# Tuning a minibinder against sarcosine oxidase subunit gamma

The chemical problem at this site is its mixed character: nonpolar side chains lie among polar and charged ones, across strands and adjoining loops. A binder has to cover the greasy parts while supplying partners for any polar groups it takes away from water.

The target was sarcosine oxidase subunit gamma from an unclassified Sphingomonas, possibly just one domain of it. Nothing was measured in a lab: the structures and the effect of every swap were all computed.

Target sequence: MREETALPPWCRIDRDLRITKIQLRAAPDAAQRLAALLGVAAPAPCRFAMTDTHILAAMAPGEWLLLSSDANAELTASGIEAALCGETALILDVTPGVVALRLTGASATACLAAYTALDLRDAAMPTGSAVRTRFGDFGVFVARTSDAPDYLLIADQSYAPYLLTLIVRSELHTHR

Starting binder, 63 residues: GRSSREAKRKFVDQLEEEVDELVRDHPDDEEEREDLIDFLENNREQFSDEEQYEDLIDRLRNA

Co-folded model of the target and the binder:
């Protein structure tokens, strides 16, 4: 509400993403099947693969996060069901339960450095990195999507007002 | 929303079936029991019935 109009130019809420959590029991070739659905190679742990319309992140053993545009949501859901047919899997649309932010540039890096323990240098967190970490007192997902740098930050919706407050505070301390 | 609860119920039912099969058919497979325990613990939040969760864990630990 008020925080949206006060957000710094390097931070915007992305309302066009659909976010699917996938929990998968003991199916090693399932990663290849999910990646094949998107026409990409399966990402290594703590990495993501990206197309124009999707991000597939390998979070932990058996845990995946798949981000897609709203336009692709139904086809993506059907494809995931087919690719994981016969497996013990949870496929869950978590979009209404999270907030997704696009963070851009050196100011975004400074903000993440202020509130996370991540080493954000290029060698430590190169483009393609996908990690779960703490931002202040709560858990977030962070992906580095470009060398610019650009980041995607996803948090539980219940933390959205607090998260936005911390971002505004970061801007006040790092005007440069 | 409603489909979220259905997806979780299906998932939990499948996990219970896996526990049943493991305990019944492969009682000596300690590695698979530990793997399944770890998986259940990582997915504890998906269970709406805490007693069901604890029972599955206990059955694996006591197999």
């Amino acid at each position: 509400m008020r925080e949206e109009t006060a957000l710094p130019p390097w931070c915007r809420i992305d309302r066009d993403l659909r976010i699917t959590k996938i929990q998968l029991r003991a199916a090693p070739d399932a990663a290849q099947r999910l990646a094949a659905l998107l026409g990409v190679a399966a990402p290594a742990p703590c990495r993501f693969a990206m197309t124009d319309t999707h991000i597939l992140a390998a979070m932990a053993p058996g845990e995946w996060l798949l981000l897609s545009s709203d336009a692709n949501a139904e086809l993506t859901a059907s494809g995931i069901e087919a690719a994981l047919c016969g497996e013990t899997a949870l496929i869950l649309d978590v979009t209404p339960g999270v907030v997704a932010l696009r963070l851009t540039g050196a100011s975004a890096t400074a903000c993440l450095a202020a509130y996370t323990a991540l080493d954000l240098r290029d060698a430590a967190m190169p483009t393609g990195s996908a990690v779960r970490t703490r931002f202040g007192d709560f858990g977030v997902f962070v992906a580095r999507t470009s060398d610019a740098p650009d980041y995607l930050l996803i948090a539980d919706q219940s933390y959205a007002p607090y998260l936005l407050t911390l971002i505004v505070r970061s801007e006040l301390h790092t005007h440069r | 929303g409603r489909s979220s609860r259905e997806a979780k119920r299906k998932f939990v039912d499948q996990l219970e079936e896996e526990v049943d099969e493991l305990v019944r058919d492969h009682p000596d497979d300690e590695e698979e029991r530990e793997d399944l325990i770890d998986f259940l613990e990582n997915n504890r939040e998906q269970f709406s019935d805490e007693e069901q969760y604890e029972d599955l864990i206990d059955r694996l630990r006591n197999a």

Two binder helices formed the starting interface. On helix 1, Phe11 lay against target Thr88, Ala89 and Leu90, while Gln14, Leu15 and Glu18 gathered around Thr88. The binder's Glu18 also reached target Arg25, as did Glu32, Leu36 and Phe39 from helix 2. Farther along that helix, Asn43, Glu45 and Gln46 met target Gln23, Lys21 and Leu90, respectively.

Each round was built on, and compared with, the best design so far, called the current lead.

## 1. L36I and N43D

Computed binding went down with these two helix 2 swaps. Leu36 had rested against target Arg25, and Asn43 had hydrogen bonded to target Gln23, but the variant could not be placed reliably. Isoleucine branches closer to the backbone, and aspartate replaces a hydrogen bond donor with a negative charge. Either could have been responsible, and neither was kept.

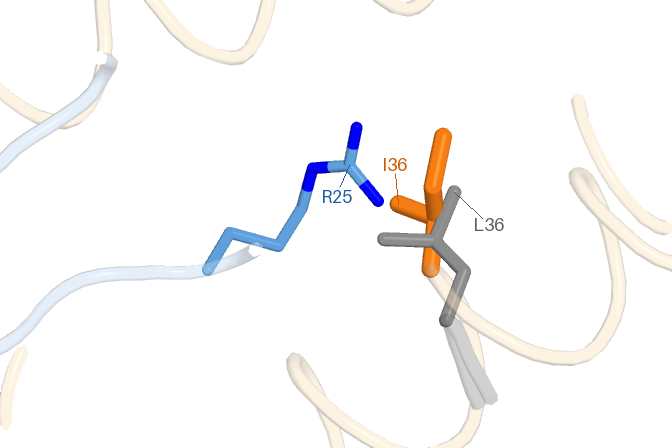
The L36I swap beside target Arg25, with the old side chain gray, the new one orange and target residues blue. Each close-up shows one of several predicted models, with close polar atoms joined by dashes; the text counts only contacts that most of the models share.

## 2. F11Y

Adding a hydroxyl to this helix 1 ring sent computed binding down. Tyr11 touched target Thr88, Ala89 and Leu90 just as Phe11 had, and binder Arg2 even gained a salt bridge to target Glu81. The contacts did not explain the drop, though a polar tip may be costly on a largely nonpolar patch. Phe11 stayed.

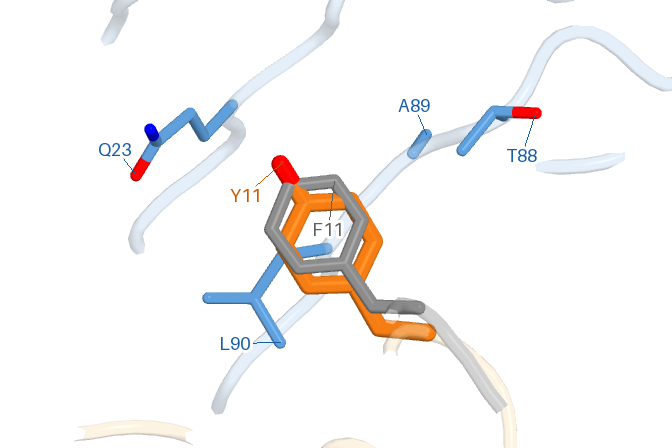
F11Y with target Gln23, Thr88, Ala89 and Leu90.

## 3. L15F and E18D

This pair on helix 1 lowered computed binding. Leu15 had sat against target Thr88, which the bulkier Phe15 only grazed. Asp18 preserved both of glutamate's interactions, a salt bridge to target Arg25 and a hydrogen bond to Thr88. That made position 15 the more visible suspect, but the round could not separate the swaps, and both were dropped.

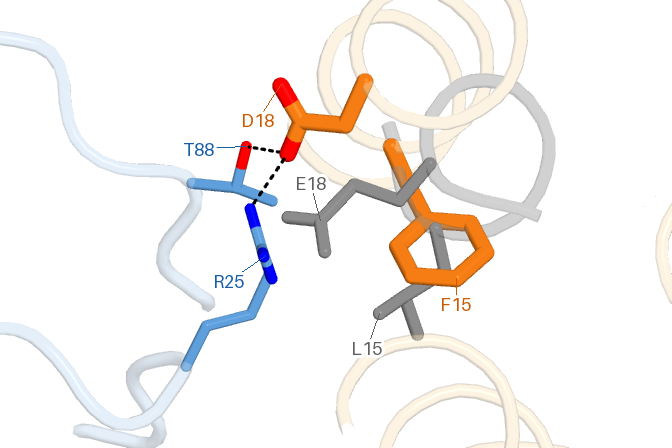
L15F and E18D near target Arg25 and Thr88.

## 4. F11Y and E18Y

With two tyrosines on helix 1, computed binding went down sharply, and no dependable pose emerged. F11Y had already been unfavorable alone. E18Y additionally replaced the acid paired with target Arg25 with a large neutral ring, which plausibly deepened the loss. The current lead was unchanged.

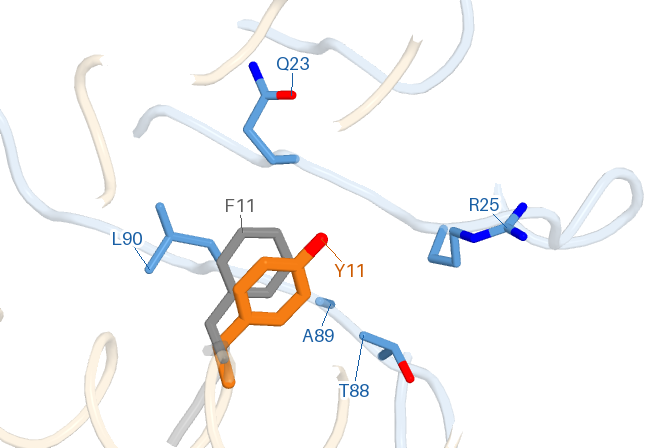
F11Y, with the variant laid onto the earlier design's pose, among target Gln23, Arg25, Thr88, Ala89 and Leu90.

## 5. Q46N

Shortening this helix 2 amide by one methylene made computed binding go up. Asn46 leaned on target Leu90 as Gln46 had, and binder Phe11 picked up a contact with target Gln23. The smaller side chain may have let the binder settle more snugly, so that the benefit appeared on the other helix. This became the current lead.

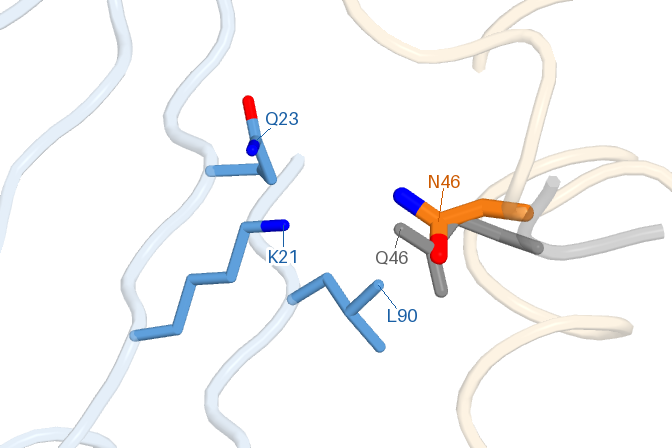
Q46N with target Lys21, Gln23 and Leu90.

## 6. H26D and N42Q

Computed binding went up with this pair. Position 26, in a binder loop, had no stable contact with the target before or after. On helix 2, Asn42 had only brushed target Ala60 and Pro61, whereas Gln42 hydrogen bonded to target Gln23 and the backbone of Pro61. The longer reach offered a plausible explanation, although neither swap was tested alone. Both were carried forward.

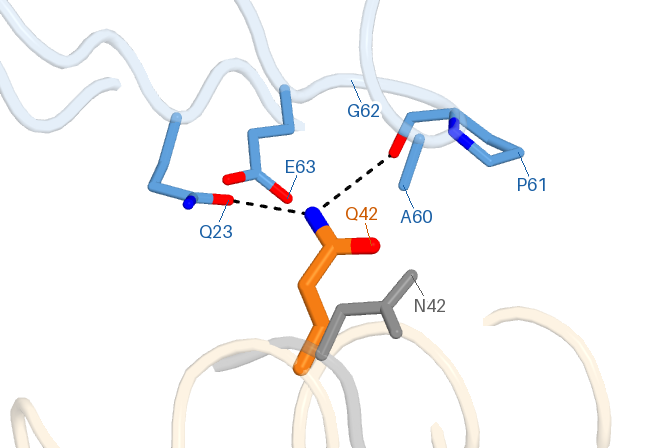
N42Q with target Gln23, Ala60, Pro61, Gly62 and Glu63.

## 7. L36W and F39L

A steep fall in computed binding followed these helix 2 swaps. Trp36 still lay against target Arg25, but Leu39 kept only that arginine, where Phe39 had also covered target Gln23 and Leu24. Binder Gln42 lost its hydrogen bond to Gln23, and Asn46 came away from target Leu90. A ring at 36 apparently could not replace one at 39, or added trouble of its own. Both swaps were discarded.

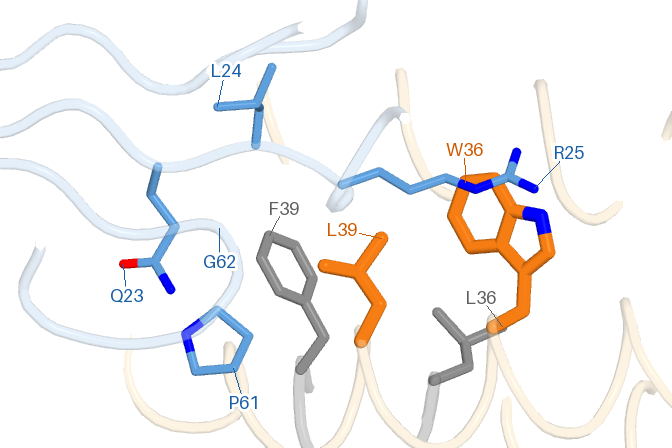
L36W and F39L with target Gln23, Leu24, Arg25, Pro61 and Gly62.

## 8. F11Y

On the updated lead, this swap drove computed binding far down. Tyr11 held on to target Thr88, Ala89 and Leu90 but lost the contact Phe11 now made with Gln23. Binder Phe39 and Gln42 also let go of that glutamine. The hydroxyl may have disturbed a cluster of contacts shared by both helices, which would explain a heavier penalty than in round 2. Phe11 was retained.

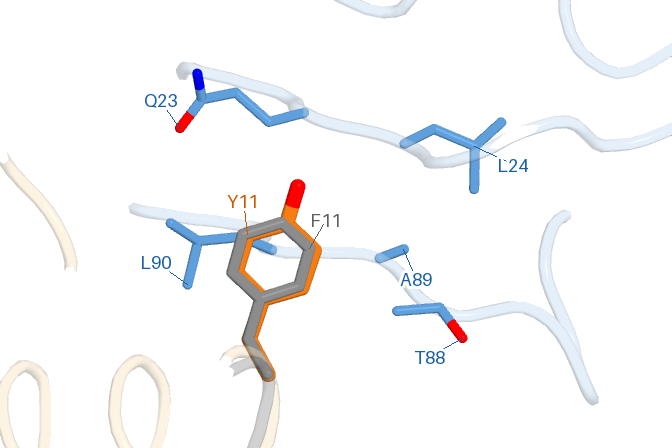
F11Y against target Gln23, Leu24, Thr88, Ala89 and Leu90.

## 9. F11M

Methionine here took computed binding down a long way. It reached target Ala89 and Leu90 but missed Gln23 and Thr88. Binder Lys8 left Leu90, and the hydrogen bonds from Gln42 to target Pro61 and from Asn43 to Gln23 disappeared.

New links did not compensate: binder Arg2 and Asp35 formed salt bridges with target Glu81 and Arg25, and binder Gln14 bonded to the Ala89 backbone. Hydrophobicity alone seemed insufficient without the broad, rigid ring, so the swap was rejected.

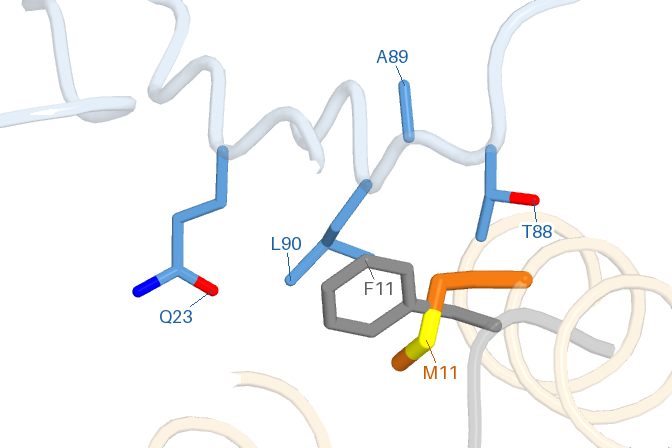
F11M with target Gln23, Thr88, Ala89 and Leu90.

## 10. A7S and F11Y

Computed binding dropped heavily with these two helix 1 swaps. Ala7 had been in marginal contact with target Leu90, beside the patch covered by Phe11, and the variant had no trustworthy pose. F11Y alone had already caused a large loss on this lead, so serine's share was unknown. Neither was kept.

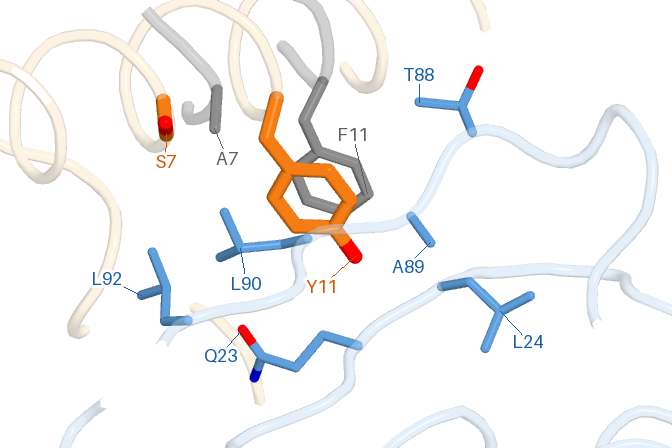
A7S and F11Y with target Gln23, Leu24, Thr88, Ala89, Leu90 and Leu92.

## 11. E18L and E45G

Removing an acid from each helix brought computed binding down sharply. Leu18 touched target Thr88 but could form neither the hydrogen bond to it nor the salt bridge to Arg25. Gly45 gave up the salt bridge to target Lys21, and glycine also tends to loosen helices.

Binder Lys10 and Asp35 found salt bridges to target Glu81 and Arg25, but Lys8 slipped off target Leu90, and both Phe11 and Phe39 lost target Gln23. The blame could not be divided, and the current lead stood.

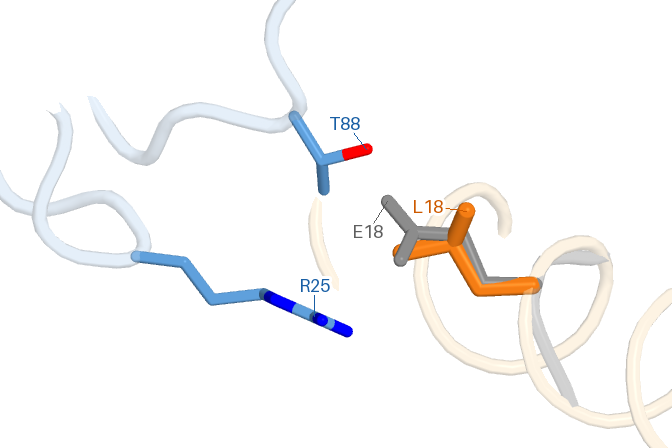
E18L near target Arg25 and Thr88, with the old binder laid onto the new pose.

## 12. F11Q

Computed binding went far down with glutamine at this helix 1 position, and the model found no convincing placement. A flexible, polar amide was probably a poor substitute for the ring spanning target Gln23, Thr88, Ala89 and Leu90. Phe11 remained.

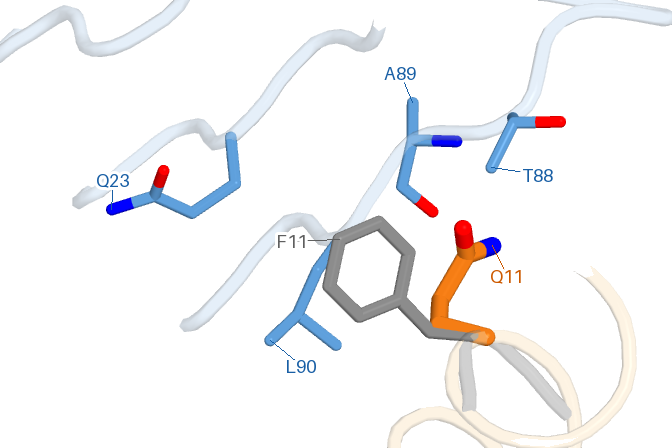
F11Q, with the variant laid onto the earlier design's pose, beside target Gln23, Thr88, Ala89 and Leu90.

## 13. E18D

On its own, the shorter acid made computed binding go up. Asp18 kept the salt bridge to target Arg25 and the hydrogen bond to Thr88, and now also nestled against the arginine. Binder Phe39 gained a contact with target Gly62. The same charge on a shorter tether may have allowed a closer fit.

This became the current lead. It also pointed to L15F as the problem in round 3, though the background had changed since then.

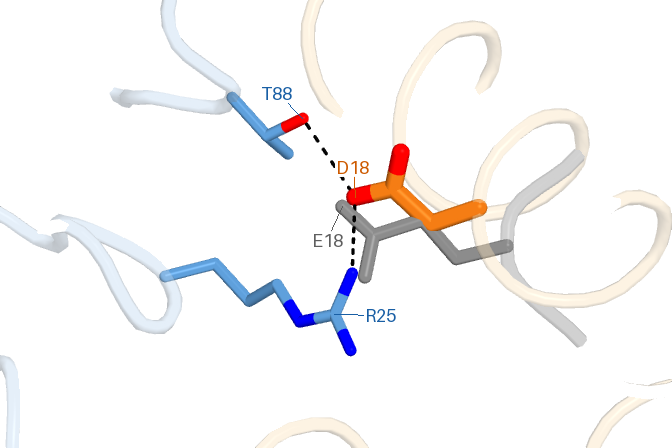
E18D with target Arg25 and Thr88.

## 14. N43F

A large drop in computed binding came with this helix 2 swap. Asn43 had both touched and hydrogen bonded to target Gln23, and the variant could not be positioned with confidence. Phenylalanine's side chain cannot make that bond and needs more room. Together with round 1, this suggested a preference for a small neutral amide, and Asn43 stayed.

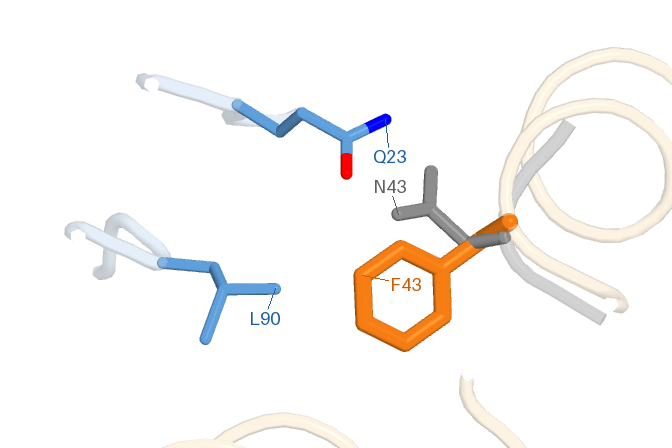
N43F near target Gln23 and Leu90.

## 15. D18E and F39I

Together these swaps pushed computed binding far down. Glu18 made the same kinds of contact as Asp18, but Ile39 touched only target Arg25, losing Gln23, Leu24 and Gly62. Binder Phe11 and Gln42 also lost Gln23, and Lys8 shifted from target Leu90 to Leu92. Undoing round 13 presumably cost something, and the missing ring likely added to it. Neither swap was adopted.

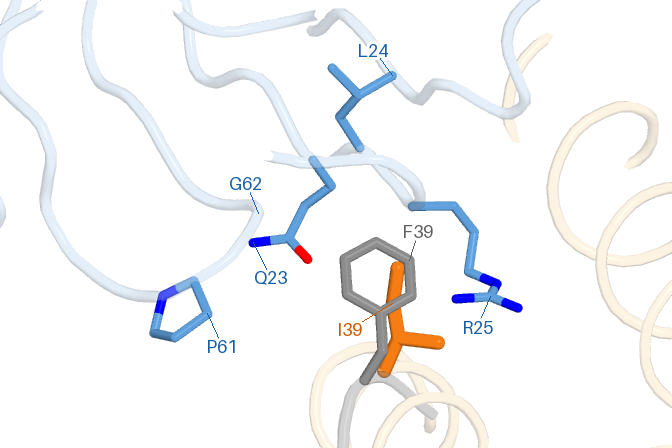
F39I with target Gln23, Leu24, Arg25, Pro61 and Gly62.

## 16. F39L

This single swap on helix 2 sent computed binding steeply down. Leu39 reached target Gln23 and Arg25 but not Leu24 or Gly62. Binder Asn43 lost its hydrogen bond to Gln23, while Lys8 and Asn46 both left target Leu90. With the change isolated, it appeared that the flat ring covered surface a branched aliphatic chain could not, and helped seat the rest of the binder. Phe39 was kept.

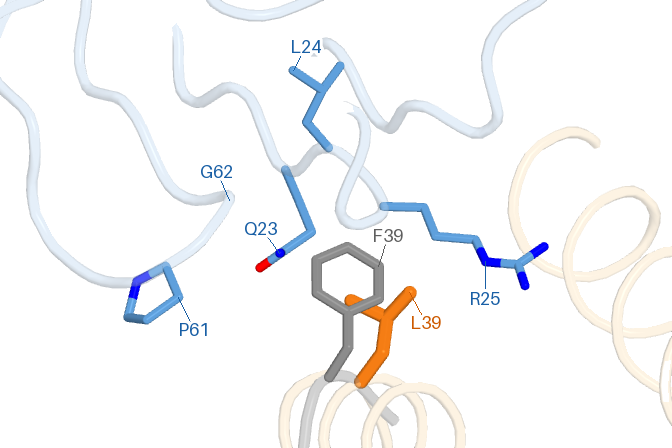
F39L with target Gln23, Leu24, Arg25, Pro61 and Gly62.

## 17. L15K and L36Q

Replacing a leucine on each helix made computed binding go down greatly, leaving no reliable pose. Leu15 had rested on target Thr88, and Leu36 on target Arg25. Polar replacements may have weakened that packing or the binder's own core, and Lys15 could have brought a positive charge near the arginine. Their separate effects were unresolved, and both were rejected.

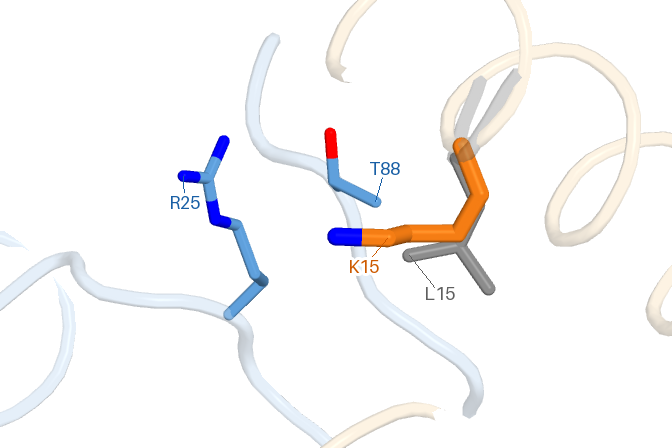
L15K, with the variant laid onto the earlier design's pose, near target Arg25 and Thr88.

## The best design and what the target wants

The best design was the lead from round 13, carrying E18D, H26D, N42Q and Q46N. Its computed binding was far above the starting design's, and its interface was predicted with confidence.

Final binder: GRSSREAKRKFVDQLEEDVDELVRDDPDDEEEREDLIDFLEQNRENFSDEEQYEDLIDRLRNA

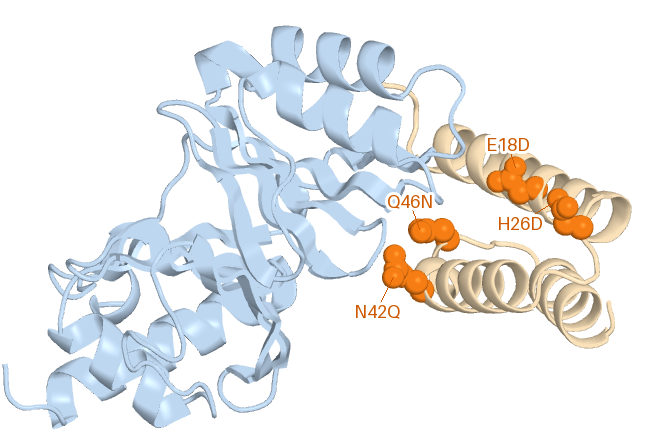
The whole final complex, with the target pale blue, the binder pale orange and side chains that differ from the start as orange spheres.

The predictions favored two phenylalanines on the binder: Phe11 over target Gln23, Thr88, Ala89 and Leu90, and Phe39 over target Gln23, Leu24, Arg25 and Gly62. Tyrosine, methionine and glutamine at 11, and leucine at 39, each lowered computed binding alone.

Around those rings, they favored polar side chains of the right length. That meant a short acid at binder position 18 for target Arg25 and Thr88, and a short amide at 46 beside target Leu90. Target Gln23 was served by the binder's neutral amides, Asn43 and Gln42, the latter also reaching the Pro61 backbone, though its benefit was never separated from H26D.

Leucines at binder positions 15 and 36 looked worth keeping, with the caveat that they were only changed in pairs with other swaps. Binder Lys8, Gln14 and Glu32 completed the interface but were never varied.

The changes to avoid, by these predictions, were altering either ring, removing the acid at 18 and putting bulk at 43. New salt bridges elsewhere did not rescue designs that lost their contacts around target Gln23.